Scientist: Which surface of the target does this nanobody cover?

Colleague: A mostly nonpolar patch where a helix lies beside strands and loops. The target is a fluoroacetyl-CoA-specific thioesterase-like domain protein from bacteria. Structures and outcomes here are all computed; nobody has tested binding at the bench.

Scientist: Here are the two chains.

Target: MDIEPGATAEVSTTVTPDRTADAMGNTGVLVLATPFLIGLLENAAHAVLAPHLPPGAGTVGTMVEMKHLAATPVGMKVRAKATLLETDGKRFLFGVEAWDDRDKVAEGRHERVLAPDIQKLVARAMKKAAV

Starting nanobody: QVQLVETGGGLVQPGGSLRLSCAASGFTISDYLFGWARQVPGKGLEWVSYIFTDGSTAYQDSVKGRFTISRDNAKSTVYLQMNSLKPEDTAVYYCATERGSFLSAVFLRSWGQGTQVTVSS

Here is the predicted structure of the unmutated complex.
């Protein structure tokens, strides 16, 4: 793959009620739920790699290490940034960070691994359920 | 069969606006990541924007603040609103999609035919 450490991407979203801790069963907690913030960080890392992936290839997340540092209320924008820290062409380690308008809301690391044939990976996983 | 059709291109003066549409058929788009890419004359294909299944978005730095990607899953359509257009935005714009629900990251497995955007005085 034609990608070097230091490559970055940023994704953003506005917090909606269906992505809050309230929507996950923590009634009245109308702030961005940690699982959705993790998803946003993964999307940032994906956006770094996607332009460089050959046809049929994908990446799989293998590690997430993240601190959720601040709450973001419904209606506020969150930005997540992934920076490629190191790679051997198959494993990709990212530094990940996120902010809202006021605070840094996340920091951590995320690892993705190249799956050269994503359909083959899925097919093997499906065979486990058939046994 | 996945089919994507881009519309909305044309000739516009610098500072103008265009809205591109990508009409999708043959699948339910809610499980799919969509992107816009462009072929600039004399250069390779470059990405412009993504919209993920969770509605989060990403933009190339040169278009941030000027372009907005959106999706309407009920109409099976993805849009690119392009404001404050510059001559450098002149390109053929392609809509593309991939299944993005988990780990698929094939660079835009299905492409449309493209739509020409020309920004000129």
């Amino acid at each position: 793959m034609d990608i070097e450490p230091g490559a970055t991407a940023e994704v953003s979203t506005t917090v909606t009620p269906d992505r809050t801790a309230d929507a996950m069963g923590n009634t009245g907690v109308l702030v961005l739920a940690t699982p959705f913030l993790i998803g946003l960080l993964e999307n940032a890392a994906h956006a770094v790699l996607a332009p460089h992936l050959p046809p049929g290839a994908g990446t799989v997340g293998t590690m997430v290490e993240m601190k959720h540092l601040a709450a973001t209320p419904v209606g506020m924008k969150v930005r997540a940034k992934a920076t490629l820290l190191e790679t051997d062409g198959k494993r990709f380690l990212f530094g990940v960070e996120a902010w809202d308008d006021r605070d840094k809301v996340a920091e951590g690391r995320h690892e993705r691994v190249l799956a050269p044939d994503i359909q083959k990976l899925v097919a093997r996983a499906m065979k486990k359920a058939a046994v | 069969q996945v089919q994507l059709v881009e519309t909305g291109g044309g000739l516009v003066q610098p500072g103008g606006s265009l809205r591109l549409s990508c009409a999708a058929s043959g699948f339910t788009i809610s499980d799919y990541l969509f992107g816009w890419a462009r072929q600039v004359p004399g250069k390779g294909l470059e990405w412009v924007s993504y919209i993920f299944t969770d509605g989060s978005t990403a933009y190339q730095d040169s278009v941030k603040g000027r372009f907005t990607i959106s999706r309407d899953n009920a109409k099976s359509t993805v849009y690119l609103q392009m404001n404050s257009l510059k001559p450098e935005d002149t390109a053929v714009y392609y809509c593309a999609t991939e299944r993005g629900s988990f780990l698929s990251a094939v660079f835009l497995r299905s492409w449309g035919q493209g739509t020409q955007v020309t920004v000129s005085s």

Colleague: In the starting pose, CDR2 does much of the work. Tyr50 packs on the target's Ala47 and Ala50, Phe52 fits among Val11, Asn43 and His46, and Thr57 pairs backbone to backbone with Ser12. From CDR3, Glu98 hydrogen-bonds to His46.

Scientist: The first round pairs two CDR3 substitutions, L103H and L108P. Leu103 only grazes the strand around Thr59 to Gly61 and Arg112, and Leu108 has no lasting contact. What happens?

Colleague: The modelled interaction gets stronger, so both are kept. His103 now packs on Glu42 and Pro108 on Gly56 and Ala57, while Val106 gains a backbone pairing with Thr59. Proline's nonpolar ring probably suits those small residues, but the two effects can't be separated.

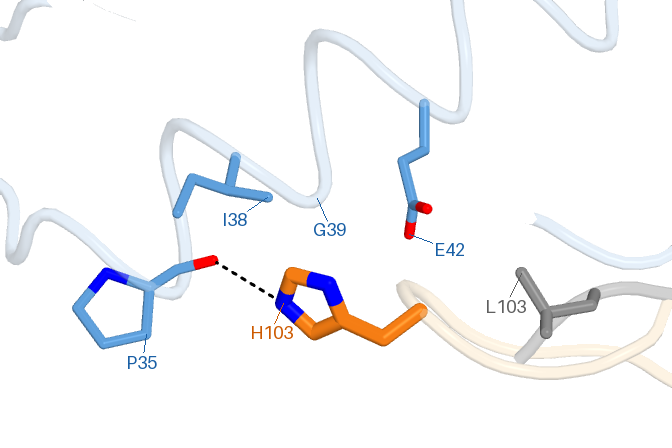
L103H in close-up, old side chain gray, new one orange, and target residues Pro35, Ile38, Gly39 and Glu42 blue. The close-ups each come from a single predicted structure, whose polar contacts are dashed; only those that persist from model to model count as bonds in the text.

Scientist: Next, Y50N in CDR2 with F107Y in CDR3. Tyr50 packs on Ala47, Ala50 and Pro51; Phe107 packs on Ile118.

Colleague: The modelled interaction gets much weaker, and the best design so far stays put. No trustworthy pose emerges, so the new contacts are unknown. Both changes add polarity against nonpolar neighbors, which may be the trouble, though either could be to blame.

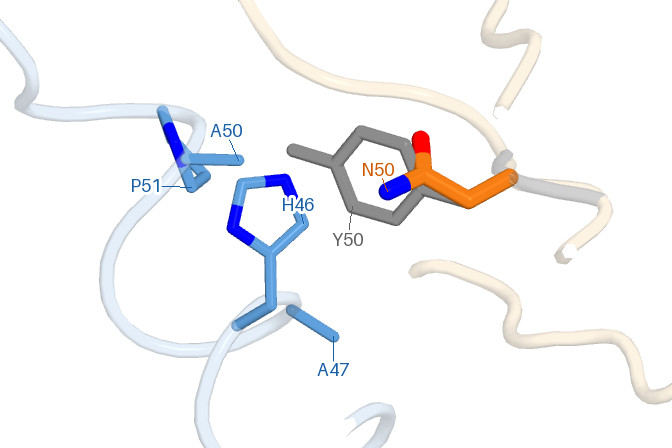
Y50N in close-up, with target residues His46, Ala47, Ala50 and Pro51.

Scientist: Then Y59F, at a CDR2 position without a steady contact, together with E98D, where Glu98 hydrogen-bonds to His46. Does the shorter acid still serve?

Colleague: Apparently not: the modelled interaction gets weaker, and neither substitution is kept. The pose is too uncertain to read contacts from. Asp98 keeps the charge but has less reach, a possible reason, though Y59F came along too.

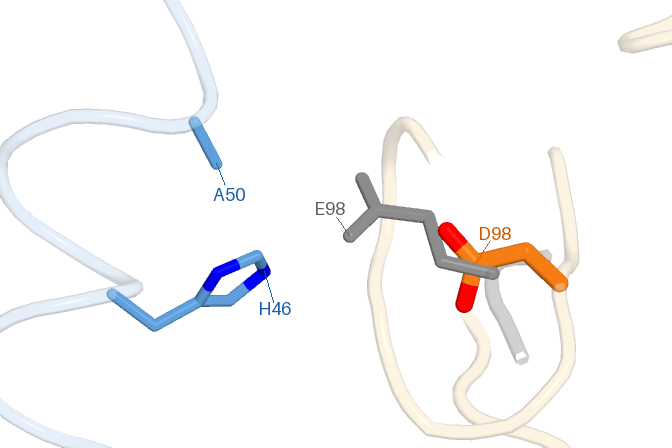
E98D in close-up, with target residues His46 and Ala50.

Scientist: Now Y50M alone, replacing the tyrosine that packs on Ala47, Ala50 and Pro51.

Colleague: This one makes the modelled interaction stronger, and Met50 is carried forward. It packs on the same three residues. A flexible, nonpolar side chain likely suits this greasy spot, and here the credit belongs to one substitution.

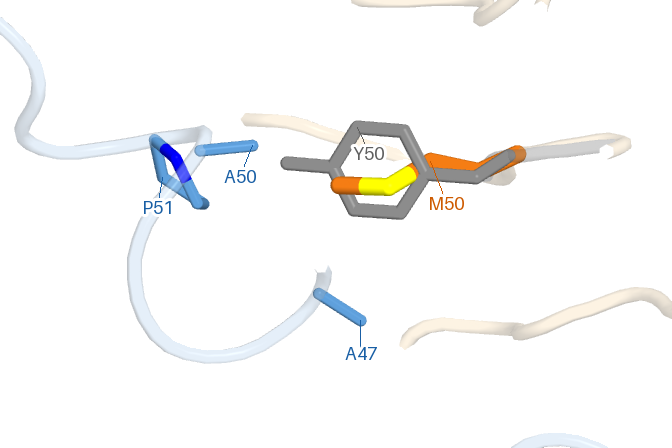
Y50M in close-up, with target residues Ala47, Ala50 and Pro51.

Scientist: What about F52N with G55Q, both in CDR2? Phe52 packs on Val11, Asn43 and His46, while Gly55 just brushes Thr13.

Colleague: Much weaker, by the model, so the best design so far is unchanged. The predicted pose can't be relied on. Asparagine lacks phenylalanine's aromatic bulk, which plausibly matters here, but G55Q may contribute.

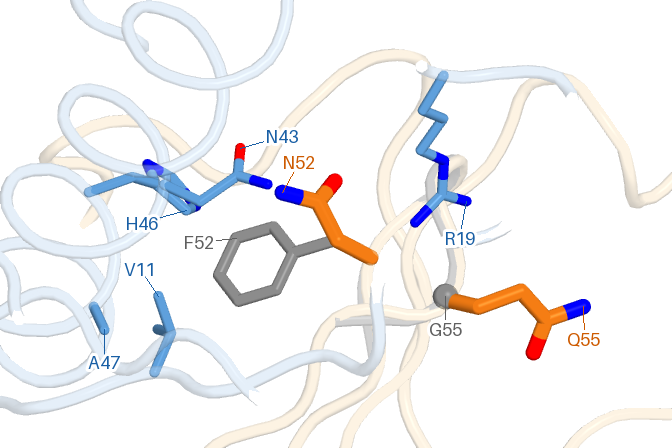
F52N and G55Q in close-up, with target residues Val11, Arg19, Asn43, His46 and Ala47.

Scientist: The following round joins L33S in CDR1 to F102M in CDR3. Leu33 lightly touches His46; Phe102 packs on Phe36 and Gly39.

Colleague: The modelled interaction holds level, and the pair is not adopted. Neither new residue keeps a steady contact, and Ala58 loses its packing on Val11. Since the outcome barely moves, those lost contacts probably contribute little.

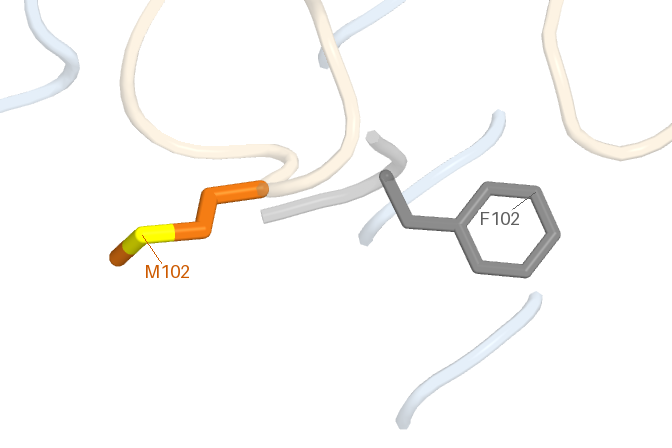
F102M in close-up, with no target residue near enough to be drawn.

Scientist: T57P stands alone. Thr57, in CDR2, pairs through its backbone with Ser12's backbone.

Colleague: The modelled interaction gets much weaker, and Thr57 stays. No dependable pose remains. Proline stiffens the chain and has no backbone N–H, so it likely disturbs that pairing.

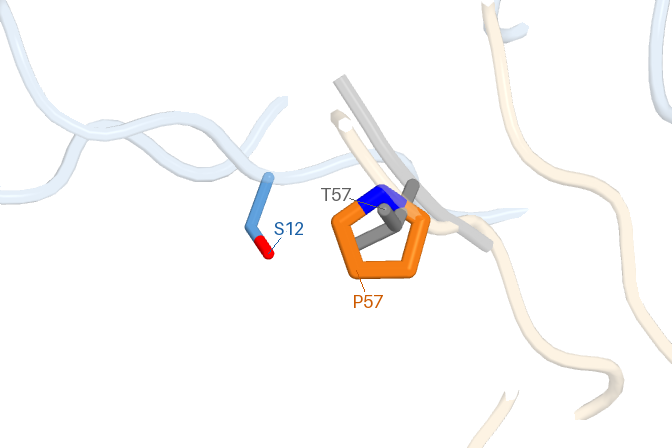
T57P in close-up, with target residue Ser12.

Scientist: Two CDR1 substitutions now, T28N and Y32H. Neither old residue has a steady contact with the target.

Colleague: Even so, the modelled interaction gets stronger, and both are carried forward. The new residues don't hold the target either. Ser56 gains packing on Thr13, but the contacts don't really explain the gain.

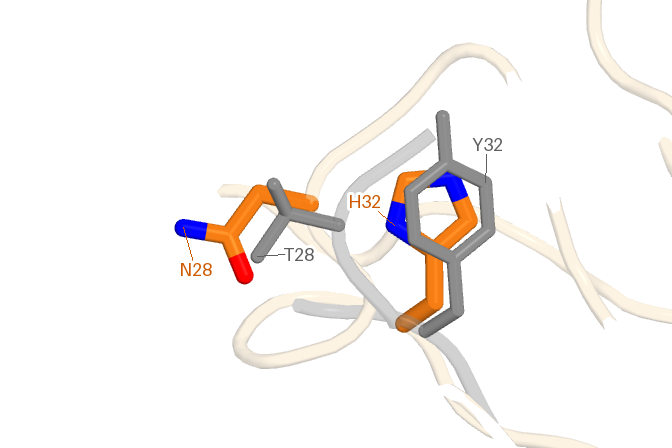
T28N and Y32H in close-up, with no target residue near enough to be drawn.

Scientist: L33F comes next, with S56N. Leu33 grazes His46, and Ser56 packs on Thr13 and hydrogen-bonds to Asn43.

Colleague: The prediction turns much weaker, so both old residues remain. There is no reliable pose to inspect. Both replacements are bulkier, and crowding is one possible reason; which matters more is unresolved.

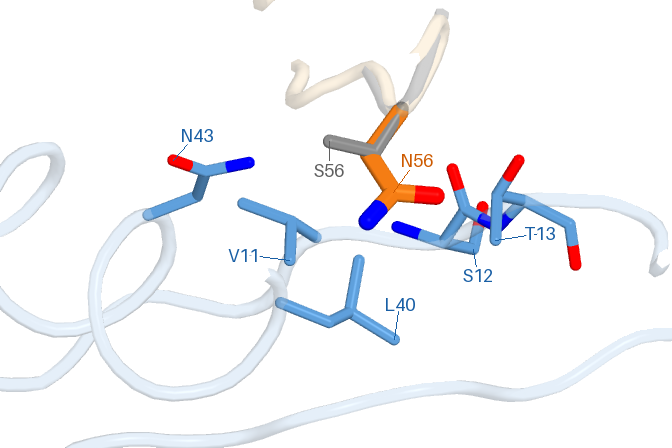
S56N in close-up, with target residues Val11, Ser12, Thr13, Leu40 and Asn43.

Scientist: Suppose CDR3 takes two glycines, F102G and S104G. Phe102 now lacks a steady contact, whereas Ser104 pairs with Gly61 backbone to backbone and also uses its backbone to hydrogen-bond Arg112.

Colleague: The modelled interaction gets stronger, and both glycines are kept. Gly102 lightly touches Glu42 and Asn43. Gly104 keeps the Gly61 pairing but loses the Arg112 bond. Gly61 needs only the backbone at 104, which may be why the serine side chain is dispensable.

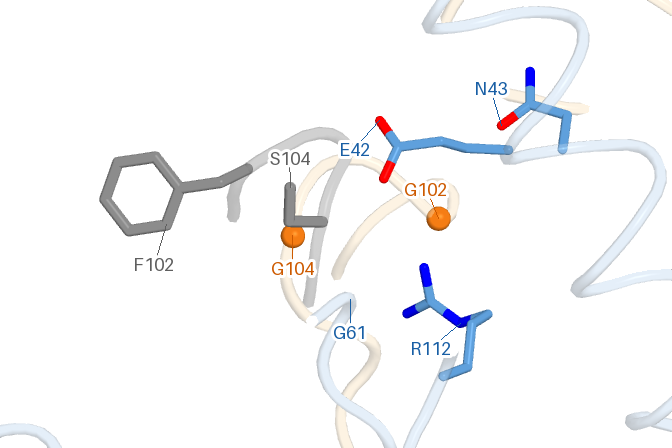
S104G and F102G in close-up, with target residues Glu42, Asn43, Gly61 and Arg112.

Scientist: Another round has L33F with F52H. Leu33 still grazes His46, and Phe52 still packs on Val11, Asn43 and His46.

Colleague: A large loss again: the modelled interaction gets much weaker, and the best design so far stands. The pose is unreliable. Histidine is aromatic but smaller and more polar than phenylalanine, so it may fill this spot poorly, though L33F clouds the verdict.

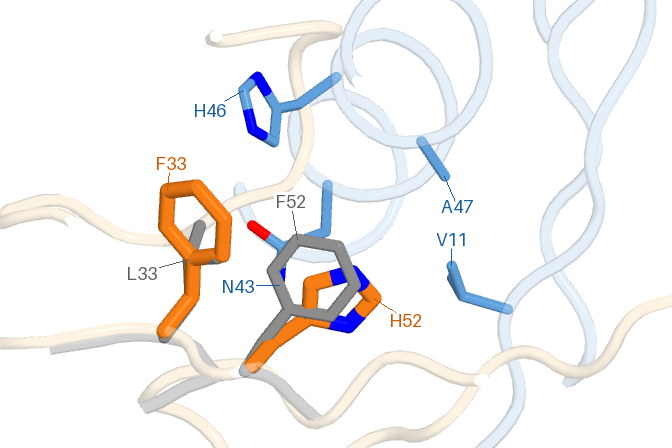
F52H and L33F in close-up, with target residues Val11, Asn43, His46 and Ala47.

Scientist: And E98Y with G104N, in CDR3? Glu98 hydrogen-bonds to His46, and Gly104 pairs with Gly61's backbone.

Colleague: Much weaker in the model, so neither is kept. Tyr98 merely brushes Ala50. Asn104 bonds to Arg112 through its backbone but gives up Gly61. Val106 loses its Thr59 pairing, Pro108 its packing on Ala57, and Arg109 shifts from Ala50's backbone to Leu53's. Losing the acid beside His46 may hurt, but the whole loop changes its contacts.

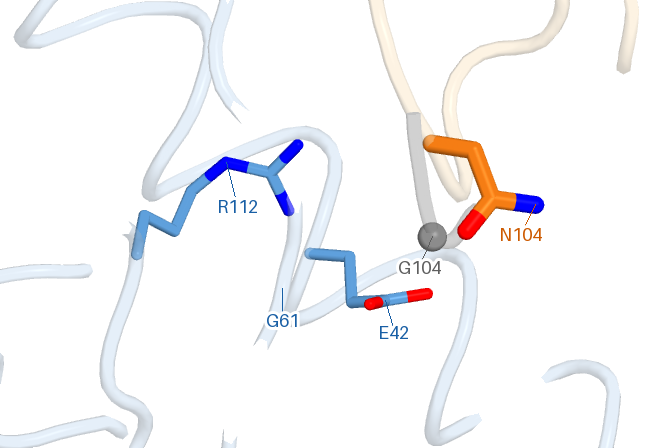
G104N in close-up, with target residues Glu42, Gly61 and Arg112.

Scientist: Next is D54E in CDR2 with H103Y in CDR3. Asp54 hydrogen-bonds to Asn43; His103 lightly touches Glu42.

Colleague: The modelled interaction is essentially unchanged, and the pair is left out. Glu54 keeps the bond to Asn43, while Tyr103 packs on Gly39 instead. Both acids can hydrogen-bond, which fits the flat result.

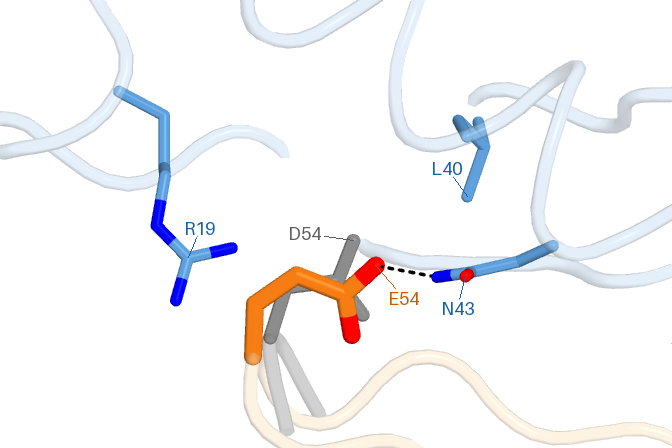
D54E in close-up, with target residues Arg19, Leu40 and Asn43.

Scientist: A105G and R109L, again in CDR3. Ala105 brushes Thr59, Val60 and Arg112; Arg109's side chain hydrogen-bonds to Ala50's backbone.

Colleague: The model has the interaction much weaker, and both are dropped. Gly105 grazes Gly58, Thr59 and Ile118, and Leu109 has no steady contact. His103 gains packing and a hydrogen bond on Glu42, yet Gly104 and Val106 lose their backbone pairings, and Val106 its packing on His46. Leucine's side chain cannot hydrogen-bond, a likely part of the loss.

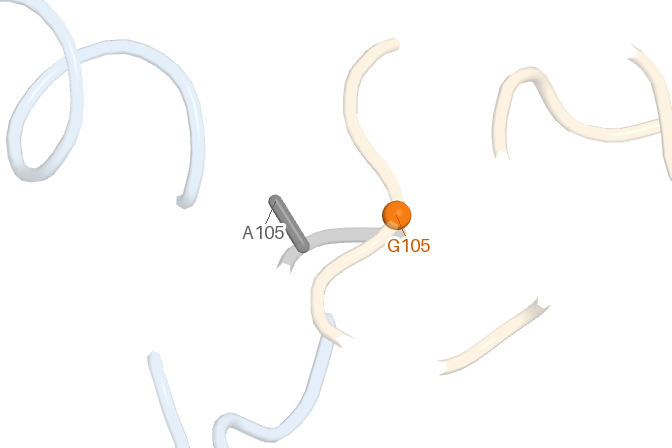
A105G in close-up, with no target residue near enough to be drawn.

Scientist: Now G100S with H103G. Gly100 has no steady contact, and His103 only grazes Glu42.

Colleague: The modelled interaction gets stronger, and both are carried forward. Neither new residue holds the target, so direct contacts don't account for the gain.

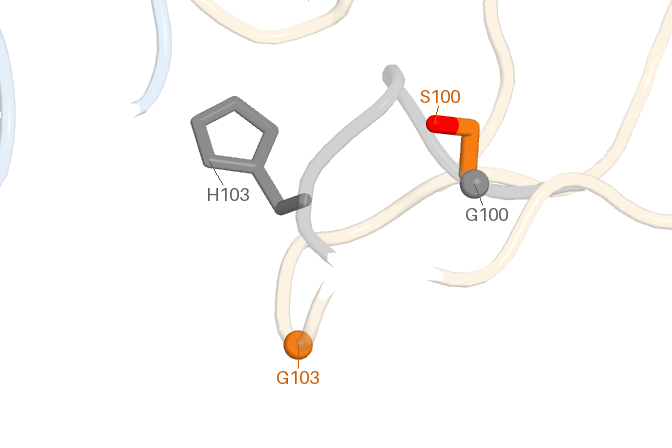
H103G and G100S in close-up, with no target residue near enough to be drawn.

Scientist: Where does that leave the best design?

Colleague: This last version is the best overall, with a predicted interaction far stronger than the start's and a confident pose.

Final nanobody: QVQLVETGGGLVQPGGSLRLSCAASGFNISDHLFGWARQVPGKGLEWVSMIFTDGSTAYQDSVKGRFTISRDNAKSTVYLQMNSLKPEDTAVYYCATERSSGGGAVFPRSWGQGTQVTVSS

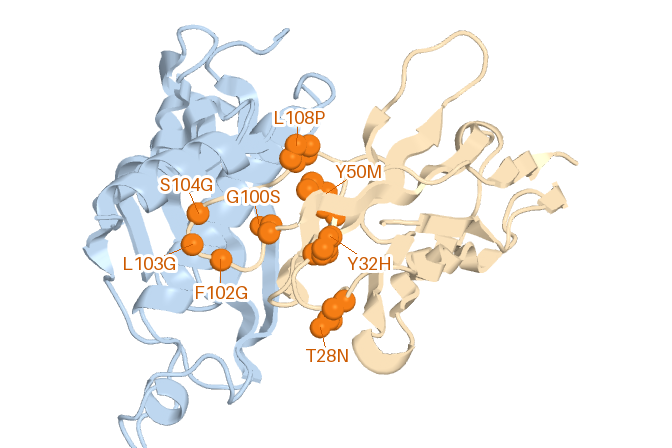
The whole final complex, target pale blue and nanobody pale orange, with side chains that differ from the start as orange spheres.

Scientist: So what does this target want from a binder?

Colleague: The predictions favor a nonpolar side chain at 50, against Ala47 and Ala50; methionine beats tyrosine on its own. They favor phenylalanine at 52, since asparagine and histidine both come with large losses, though never alone. At 57, avoid proline and keep the backbone pairing with Ser12.

Scientist: And CDR3?

Colleague: Keep glutamate at 98 for His46 and arginine at 109 for Ala50's backbone; their replacements fare worse, always in company. Glycine suits 104, where the backbone meets Gly61 and Arg112, and proline at 108 packs on Gly56 and Ala57. Position 103 looks permissive: histidine, tyrosine and glycine all appear without a loss. Be wary of phenylalanine at 33, present in two large losses, though always with a partner. Whether any of these designs really binds is still unknown.